Client: The target is a DUF493 domain-containing protein from Fibrobacter sp.

Target sequence: MTQQKKAQITYPCNWTYKIIGLNKKSMIDASQAILNHHSYSLKDSNSSKSGKYISLEINLIVQNEEQRNNIYKEFVQHESIKMVI

Starting nanobody sequence: DVQLVESGGGLVHPGGSLRLSCAASGRTFSRMAMGWFRQAPGKDREFVAAINRDGELTYYADSVQGRFTISRDNDKNSVYLQMNSLKPEDTAVYYCAATDGGGKGLSNPPANYWGRGTQVTVSS

Computed backbone of the complex, before any changes:
Amino acid sequence: MTQQKKAQITYPCNWTYKIIGLNKKSMIDASQAILNHHSYSLKDSNSSKSGKYISLEINLIVQNEEQRNNIYKEFVQHESIKMVI
Amino acid sequence: DVQLVESGGGLVHPGGSLRLSCAASGRTFSRMAMGWFRQAPGKDREFVAAINRDGELTYYADSVQGRFTISRDNDKNSVYLQMNSLKPEDTAVYYCAATDGGGKGLSNPPANYWGRGTQVTVSS
């Protein structure tokens, strides 16, 4: 068995990315660019009283592990996204 | 592979302090974003705090902002959570988390690494 033993995720499934950044508009634009062929929802989850960082929750149906990981990687690499949780 | 071992949990009175430590083993600690999550009985695991690989960005859940401080020491391959002004609502198992690569990604199961957790109990 050459595959790594991992927790099983059944696809397709609903998945949420929480993205952190400094500018809400640029983060929304980044999400649209990354997910331009996907149906997704976006929820403003900014509850920080400090107001320095903004968080958004991006929710969509992912079809397989490769798609899920590719979307994660694109968020991580995008200059407007400072952290993906 | 990376192994994460939490320590520093315990029983403390409300208003008290605890310092959690997470020791990482592996060659890529300095390339990883690190964080803390917690899970109280009967609840979902929730985010507590995150730090990027350089330590320049820290981010906190609103419920702990101003009371908890995350830090890292790359020479000791460790991340810490200083918890002050503890409340009964902070009672949970606290988990250290890391993500290999990227430096600013924290949670991407199954690619994430998790510790076994350390119990924190805040009770009079």
């Amino acid at each position: 068995m050459t595959q790594q033993k991992k927790a099983q995720i059944t696809y397709p499934c609903n998945w949420t990315y929480k993205i952190i950044g400094l500018n809400k508009k640029s983060m929304i634009d980044a999400s649209q660019a990354i997910l331009n062929h996907h149906s997704y929802s976006l929820k403003d989850s900014n509850s920080s009283k400090s107001g320095k960082y903004i968080s958004l929750e991006i929710n969509l149906i992912v079809q397989n592990e490769e798609q899920r990981n590719n979307i994660y990687k694109e968020f991580v690499q995008h200059e407007s996204i400072k952290m993906v949780i | 592979d990376v192994q994460l071992v939490e320590s520093g949990g315990g029983l403390v009175h409300p208003g008290g302090s605890l310092r959690l430590s997470c020791a990482a083993s592996g060659r890529t600690f300095s390339r990883m974003a690190m964080g803390w999550f917690r899970q109280a009985p009967g609840k979902d695991r929730e985010f507590v705090a995150a730090i990027n690989r350089d330590g320049e960005l820290t981010y906190y859940a609103d419920s702990v902002q101003g009371r908890f401080t995350i830090s890292r020491d790359n020479d000791k391959n460790s991340v810490y959570l200083q918890m002050n002004s503890l409340k009964p609502e902070d009672t949970a198992v606290y988990y250290c988390a890391a993500t290999d690569g990227g430096g600013k990604g924290l949670s991407n199961p199954p690619a994430n690494y998790w510790g076994r957790g350390t119990q924190v109990t805040v009770s009079s």

Consultant: All structures here are computed, and every change in binding reflects how a structure predictor scores the interface, not a measurement.

Client: The first mutant is L106G+P109L, in CDR3, numbering sequentially along the chain. Binder Leu106 makes a backbone hydrogen bond with target Val84, and Pro109 grazes target Arg68. How does it fare?

Consultant: It underperforms badly in silico, with no reliable placement on the target. Glycine can still form backbone bonds, but its flexibility may loosen this stretch. Neither mutation is tested alone.

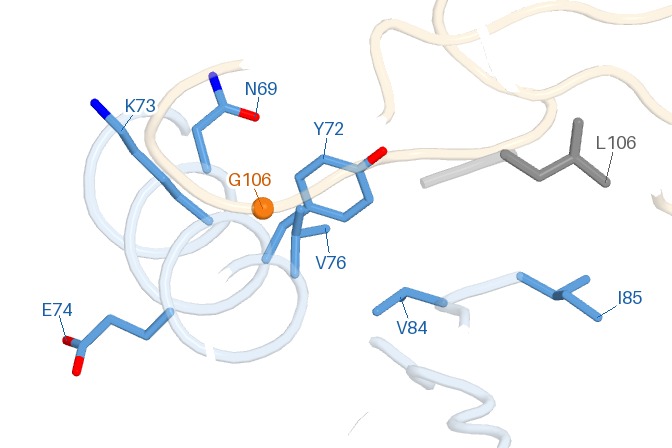
L106G overlaid on the earlier pose near target Tyr72, Val84 and Ile85, with the old side chain gray, the new orange and the target blue. Dashes in these pictures mark polar contacts in a single prediction; the text follows the consensus of the predictions, so the two can differ.

Client: What about G105T? Binder Gly105 lightly touches target Tyr72, Val76 and Val84.

Consultant: It is inferior by the score, and its pose is uncertain. Threonine may crowd those residues, or resist a backbone shape that glycine adopts easily.

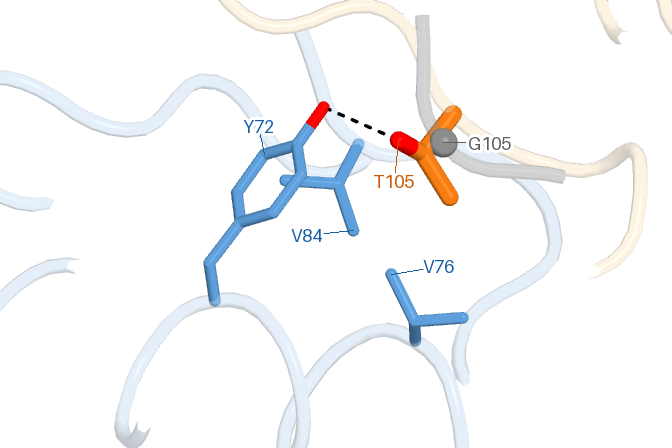
G105T beside target Tyr72, Val76 and Val84.

Client: And G105I+S107I? That changes the same glycine along with binder Ser107, which brushes target Ile85.

Consultant: This mutant underperforms by a wide margin in silico, again without a trustworthy pose. Another branched side chain at 105 fits the crowding idea, though Ile107 could contribute.

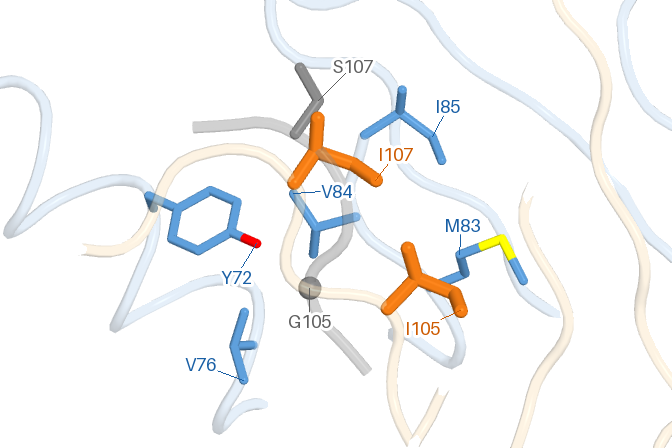
G105I+S107I near target Tyr72, Val76, Val84 and Ile85.

Client: L106G+P110V replaces the leucine paired with target Val84, plus binder Pro110, which skims target Arg68. What happens?

Consultant: By the score it is inferior, and no dependable pose emerges. Both mutants containing Gly106 lose ground, which casts suspicion on it without isolating it.

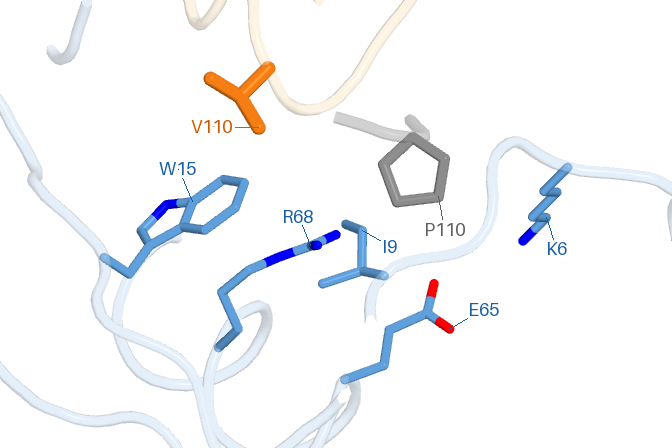
P110V overlaid on the earlier pose near target Trp15, Glu65 and Arg68.

Client: How about N108L+P109Y+P110M? Binder Asn108 rests against target Tyr72, while both prolines just reach target Arg68.

Consultant: It outperforms the starting design in silico and becomes the baseline. Leu108 has no persistent contact, but Tyr109 lies against target Ile9 and Trp15, and Met110 against target Asn69 and Tyr72. That tyrosine also gains a hydrogen bond from the binder's Leu106 backbone and contact with its Ser107. The larger side chains probably cover hydrophobic surface the prolines missed, though the credit is shared.

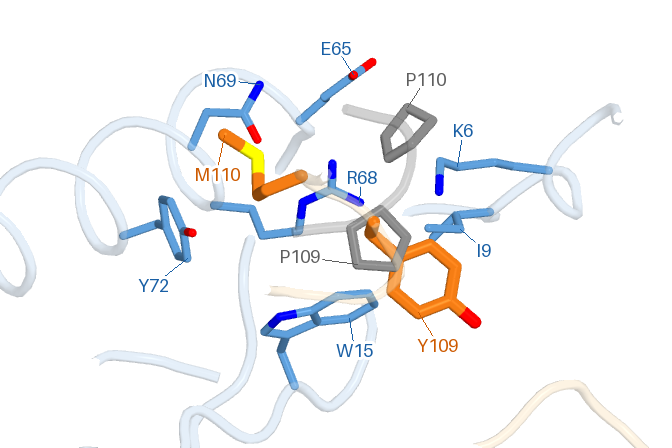
P109Y+P110M near target Ile9, Trp15, Arg68, Asn69 and Tyr72.

Client: Next is L106M. The backbone of binder Leu106 now bonds to both Tyr72 and Val84 of the target.

Consultant: This one is superior by the score, so Met106 carries forward. Both bonds persist, and Leu57 in the binder's CDR2 picks up target Ile20. Unbranched methionine may let the loop settle better, but the contacts at 106 show no difference to explain it.

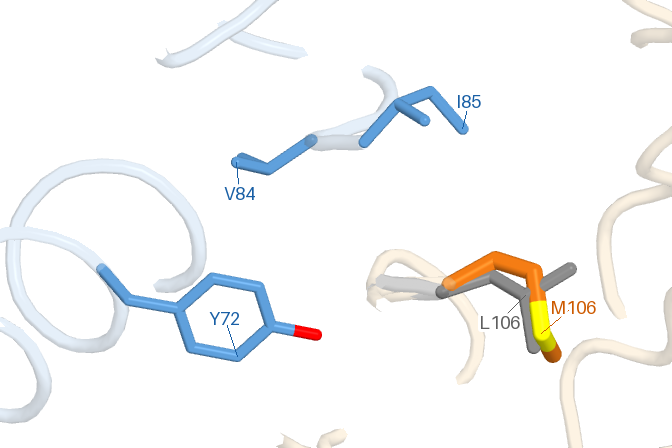
L106M beside target Tyr72, Val84 and Ile85.

Client: What of L57F+K104Y+Y109W? Binder Leu57 touches target Ile20, Tyr53, Lys82 and Met83, and Tyr109 touches target Ile9, Trp15 and Arg68. Binder Lys104 hydrogen-bonds to the target backbone at Val76, His78 and Ile81, leans on Val76 and Lys82, and pairs backbones with Val84.

Consultant: The combination underperforms in silico. Tyr104 retains only the Val84 pairing. On the target, Phe57 trades Ile20 and Met83 for Leu22, Trp109 trades Arg68 for Ala7, and Tyr72 loses touch with binder Ser107. Lysine is the likeliest loss, since its charged tip suits the backbone carbonyls exposed at a helix end.

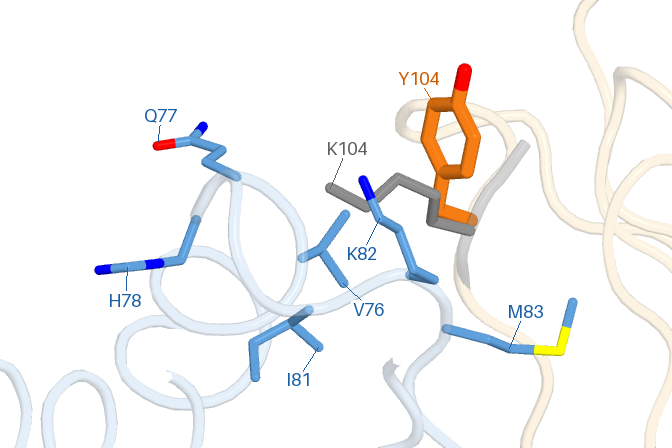
K104Y near target Val76, His78, Ile81 and Lys82.

Client: And S107G+Y109P? Binder Ser107 sits against target Tyr72, and Tyr109 spans target Ile9, Trp15 and Arg68.

Consultant: It is inferior to the baseline by the score. Gly107 makes a backbone hydrogen bond to target Tyr72, but Pro109 reaches only Arg68. Giving up Ile9 and Trp15 plausibly costs more than the bond returns.

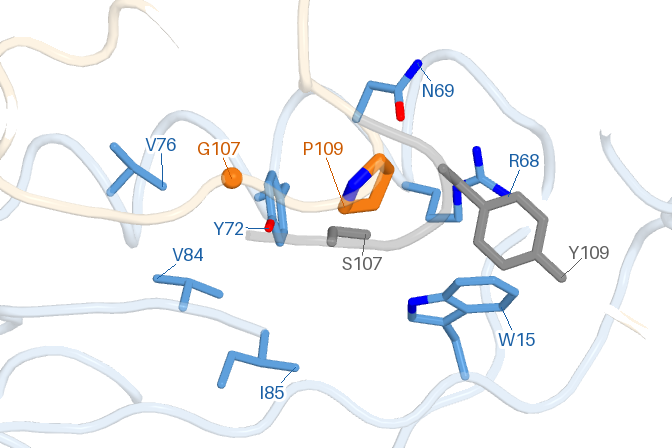
S107G+Y109P near target Trp15, Arg68 and Tyr72.

Client: K104W+Y109W puts tryptophan in place of the binder lysine at the target's helix end and the binder tyrosine beside target Trp15. The result?

Consultant: In silico, it underperforms. Trp104 merely grazes target Val76, with lysine's hydrogen bonds gone. Trp109 moves to target Tyr72, which loses its bond to binder Met106. A ring seems a poor substitute for lysine, although both aromatic mutants at 104 also carry Trp109.

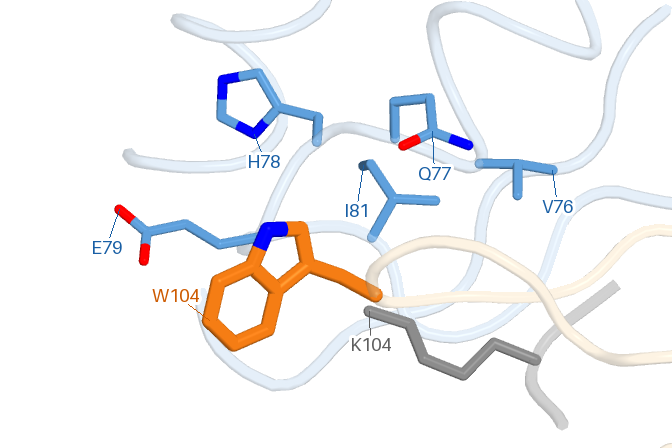
K104W near target Val76, His78 and Ile81, with the old binder overlaid on the new pose.

Client: What about T99D+A111V, also in CDR3? Binder Thr99 brushes target Tyr72, and Ala111 has no lasting contact.

Consultant: The pair outperforms in silico and is the new baseline. Asp99 still only brushes Tyr72, Val111 stays off the target, and binder Met106 loses its Tyr72 bond. The contacts don't explain the gain; an effect on loop shape is possible.

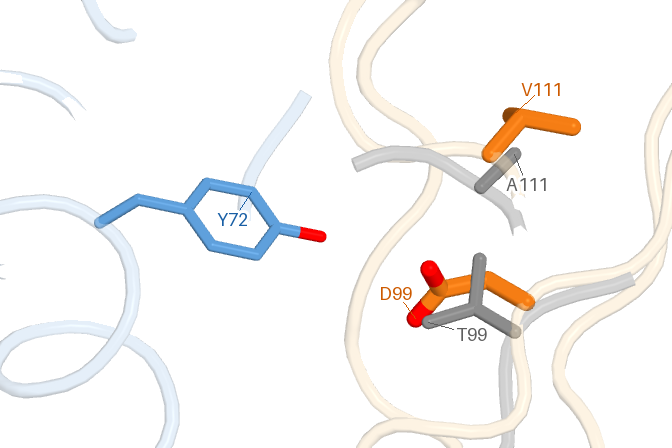
T99D+A111V with target Tyr72.

Client: Then G103L+Y113W. Binder Gly103 just reaches target Met83, while Tyr113 makes no consistent contact.

Consultant: The score rates it inferior. Neither new side chain engages the target, so the cause is unclear, though the loop may need glycine's flexibility at 103.

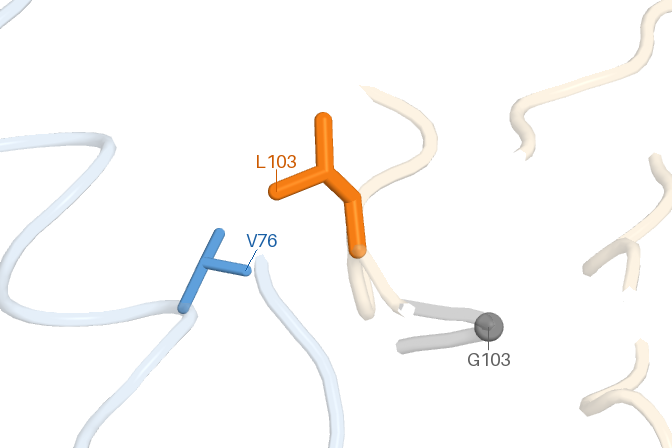
G103L near target Val76, with the old binder overlaid on the new pose.

Client: Does R31T matter? Binder Arg31, in CDR1, has no regular partner on the target.

Consultant: It is about level by the score, and the baseline keeps arginine. Threonine finds no partner either, consistent with a position outside the interface.

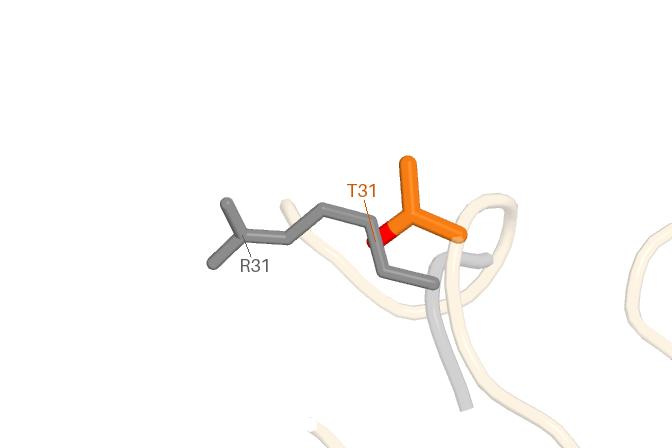
R31T, with no target residue close enough to draw.

Client: How does G101N+S107A do? Binder Gly101 skims target Val76, and Ser107 lies against target Tyr72.

Consultant: Superior by the score, it becomes the baseline. The pose shifts, with Asn101, Ala107 and Tyr109 all against target Tyr72, and Met106 regaining its bond there. Binder Tyr109 also hydrogen-bonds to target Trp15 but releases Ile9, while binder Leu57 releases target Ile20. Enclosing Tyr72 more fully probably outweighs those losses, though the mutations' shares can't be separated.

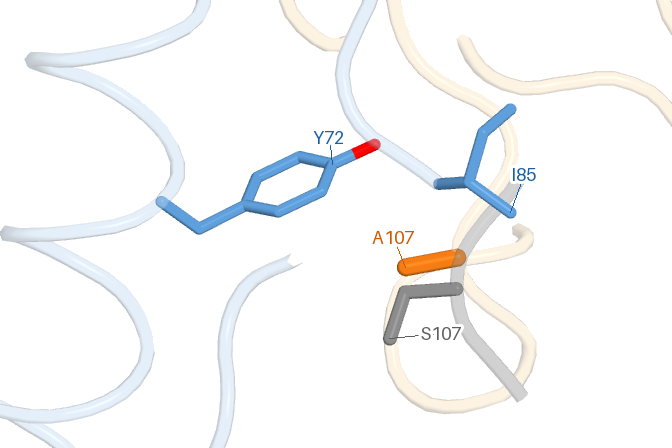
S107A beside target Tyr72 and Ile85.

Client: Now D99H+G102M+A107D. In this baseline, binder Asp99 hydrogen-bonds to target Tyr72, Ala107 touches the same ring, and Gly102 grazes target Val76.

Consultant: It underperforms heavily in silico, despite new contacts in a shifted pose. His99 keeps the Tyr72 bond, Met102 meets target Val76 and Gln77, and Asp107 forms a salt bridge with target Arg68. Binder Arg45, Leu57 and Tyr59 gain contacts too. However, binder Asn101 and Met106 lose their hold on Tyr72, and Tyr109 loses its bond to target Trp15. That arrangement apparently matters more than the additions.

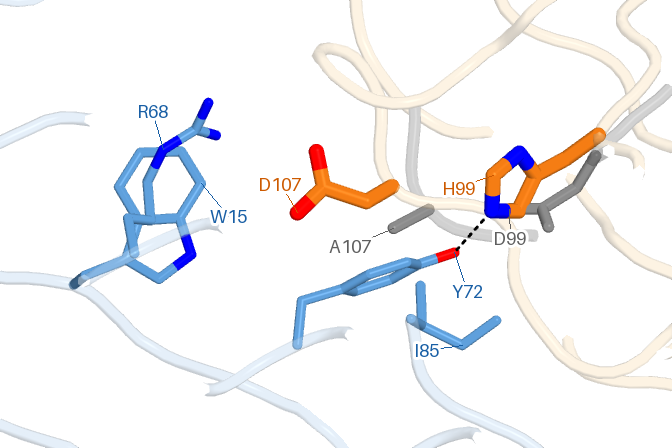
D99H+A107D near target Trp15, Arg68 and Tyr72.

Client: And G102D+Y109K? Binder Gly102 is at the edge of target Val76, and Tyr109 bonds to target Trp15 while nestling against it, Arg68 and Tyr72.

Consultant: That mutant is far inferior by the score. Asp102 only skims target Val76 and Gln77, and binder Ala107 adds target Ile85. Lys109 touches Trp15 alone, without the bond. It likely lacks the breadth of a ring and brings positive charge near Arg68, though Asp102 may hurt too.

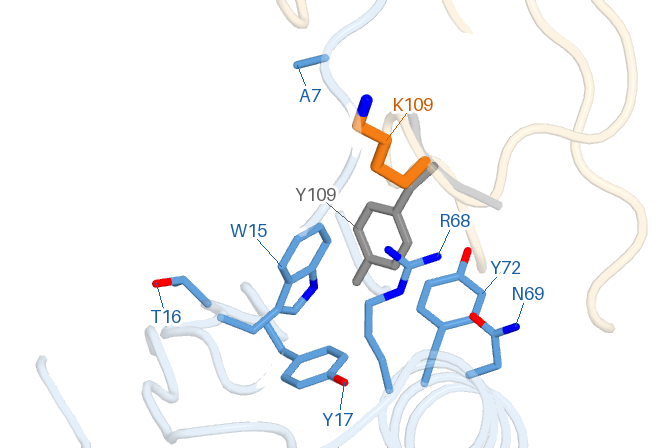
Y109K near target Trp15, Arg68 and Tyr72.

Client: What about L57G+G105F+Y109F? Binder Leu57 covers target Tyr53, Lys82 and Met83, Gly105 lies close to target Tyr72, Val76 and Val84, and Tyr109 bonds to target Trp15.

Consultant: The trio underperforms sharply in silico. Gly57 gives up most of leucine's packing, and Phe109, lacking the hydroxyl, touches Trp15 without bonding. Phe105 presses against Val76 and Val84, while binder Asp99, Asn101 and Met106 lose their links to Tyr72. Binder Tyr59 gains a bond to target Lys18. The ring at 105 may wedge the loop away, but any of the mutations could be costly.

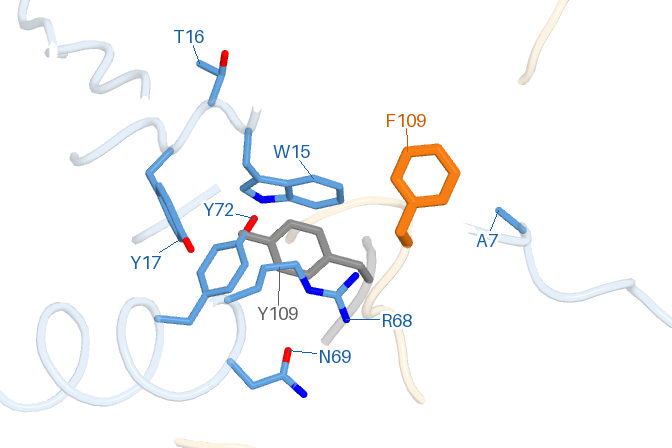
Y109F near target Trp15, Arg68 and Tyr72.

Client: How about Y59I+N101D? Binder Tyr59, in CDR2, rests on target Ile20 and Ile85, and Asn101 on target Tyr72.

Consultant: It comes out inferior by the score. Ile59 keeps both partners and adds target Met83, and binder Ala107 reaches Ile85. But Asp101 leaves Tyr72, only brushing target Val76, and binder Asp99 loses its Tyr72 bond. Repulsion between the nearby aspartates is one possible cause.

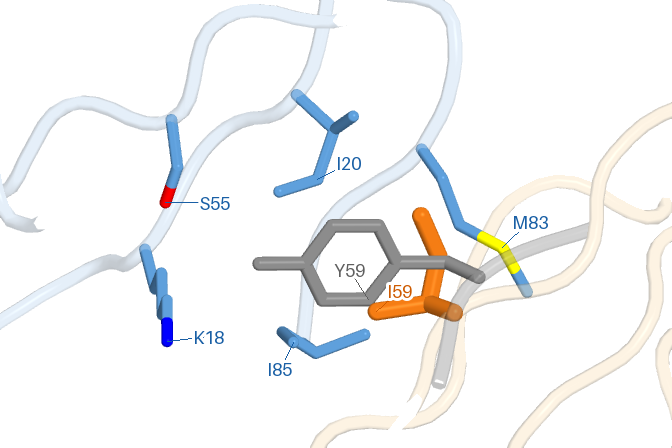
Y59I near target Ile20, Met83 and Ile85.

Client: And N101H+K104R? Binder Asn101 touches target Tyr72, and Lys104 bonds to the target backbone at Val76, His78, Ile81 and Val84.

Consultant: It roughly ties in silico, so the baseline stands. His101 keeps Tyr72 and adds target Lys73. Arg104 preserves lysine's contacts and also bonds to the backbone of target Gln77. Both seem to fill the existing roles, with no net predicted benefit.

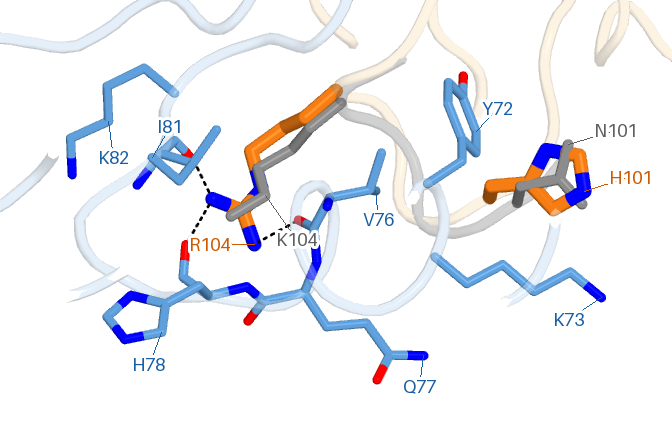
N101H+K104R near target Tyr72, Lys73, Val76, Gln77, His78 and Ile81.

Client: Which design is best overall?

Consultant: The one carrying T99D+G101N+L106M+S107A+N108L+P109Y+P110M+A111V. It is far superior to the start by the score, with a confidently predicted interface.

Final sequence: DVQLVESGGGLVHPGGSLRLSCAASGRTFSRMAMGWFRQAPGKDREFVAAINRDGELTYYADSVQGRFTISRDNDKNSVYLQMNSLKPEDTAVYYCAADDNGGKGMALYMVNYWGRGTQVTVSS

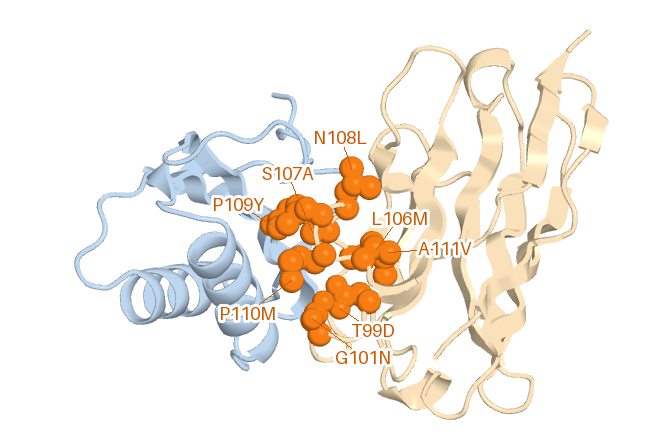
The final complex, with the target pale blue, the binder pale orange and side chains that differ from the start as orange spheres.

Client: So what does this target want from a binder?

Consultant: The predictions favor a CDR3 that pairs with the backbone of target Val84 through positions 104 and 106, with methionine preferred over leucine at 106. Position 104 suits a long, positive side chain, lysine or apparently arginine, that reaches the target backbone at Val76, His78 and Ile81.

They also favor surrounding target Tyr72 with binder Asp99, Asn101, a small Ala107, Met110 and Tyr109, whose ring and hydroxyl engage target Trp15 as well. Beside that loop, the binder's framework Phe47 and CDR2 Ala50, Leu57 and Tyr59 supply hydrophobic cover for target Ile20, Tyr53, Met83 and Ile85.

The predictions argue against replacing glycine at binder position 105 and, less directly, at 102 and 103. Other things to avoid are glycine at 106, aromatics at 104, bulk or charge at 107, and losing the tyrosine at 109, although those lessons come from combined mutations. Extra contacts, even a salt bridge, bring no predicted gain in the mutants that loosen the hold on Tyr72.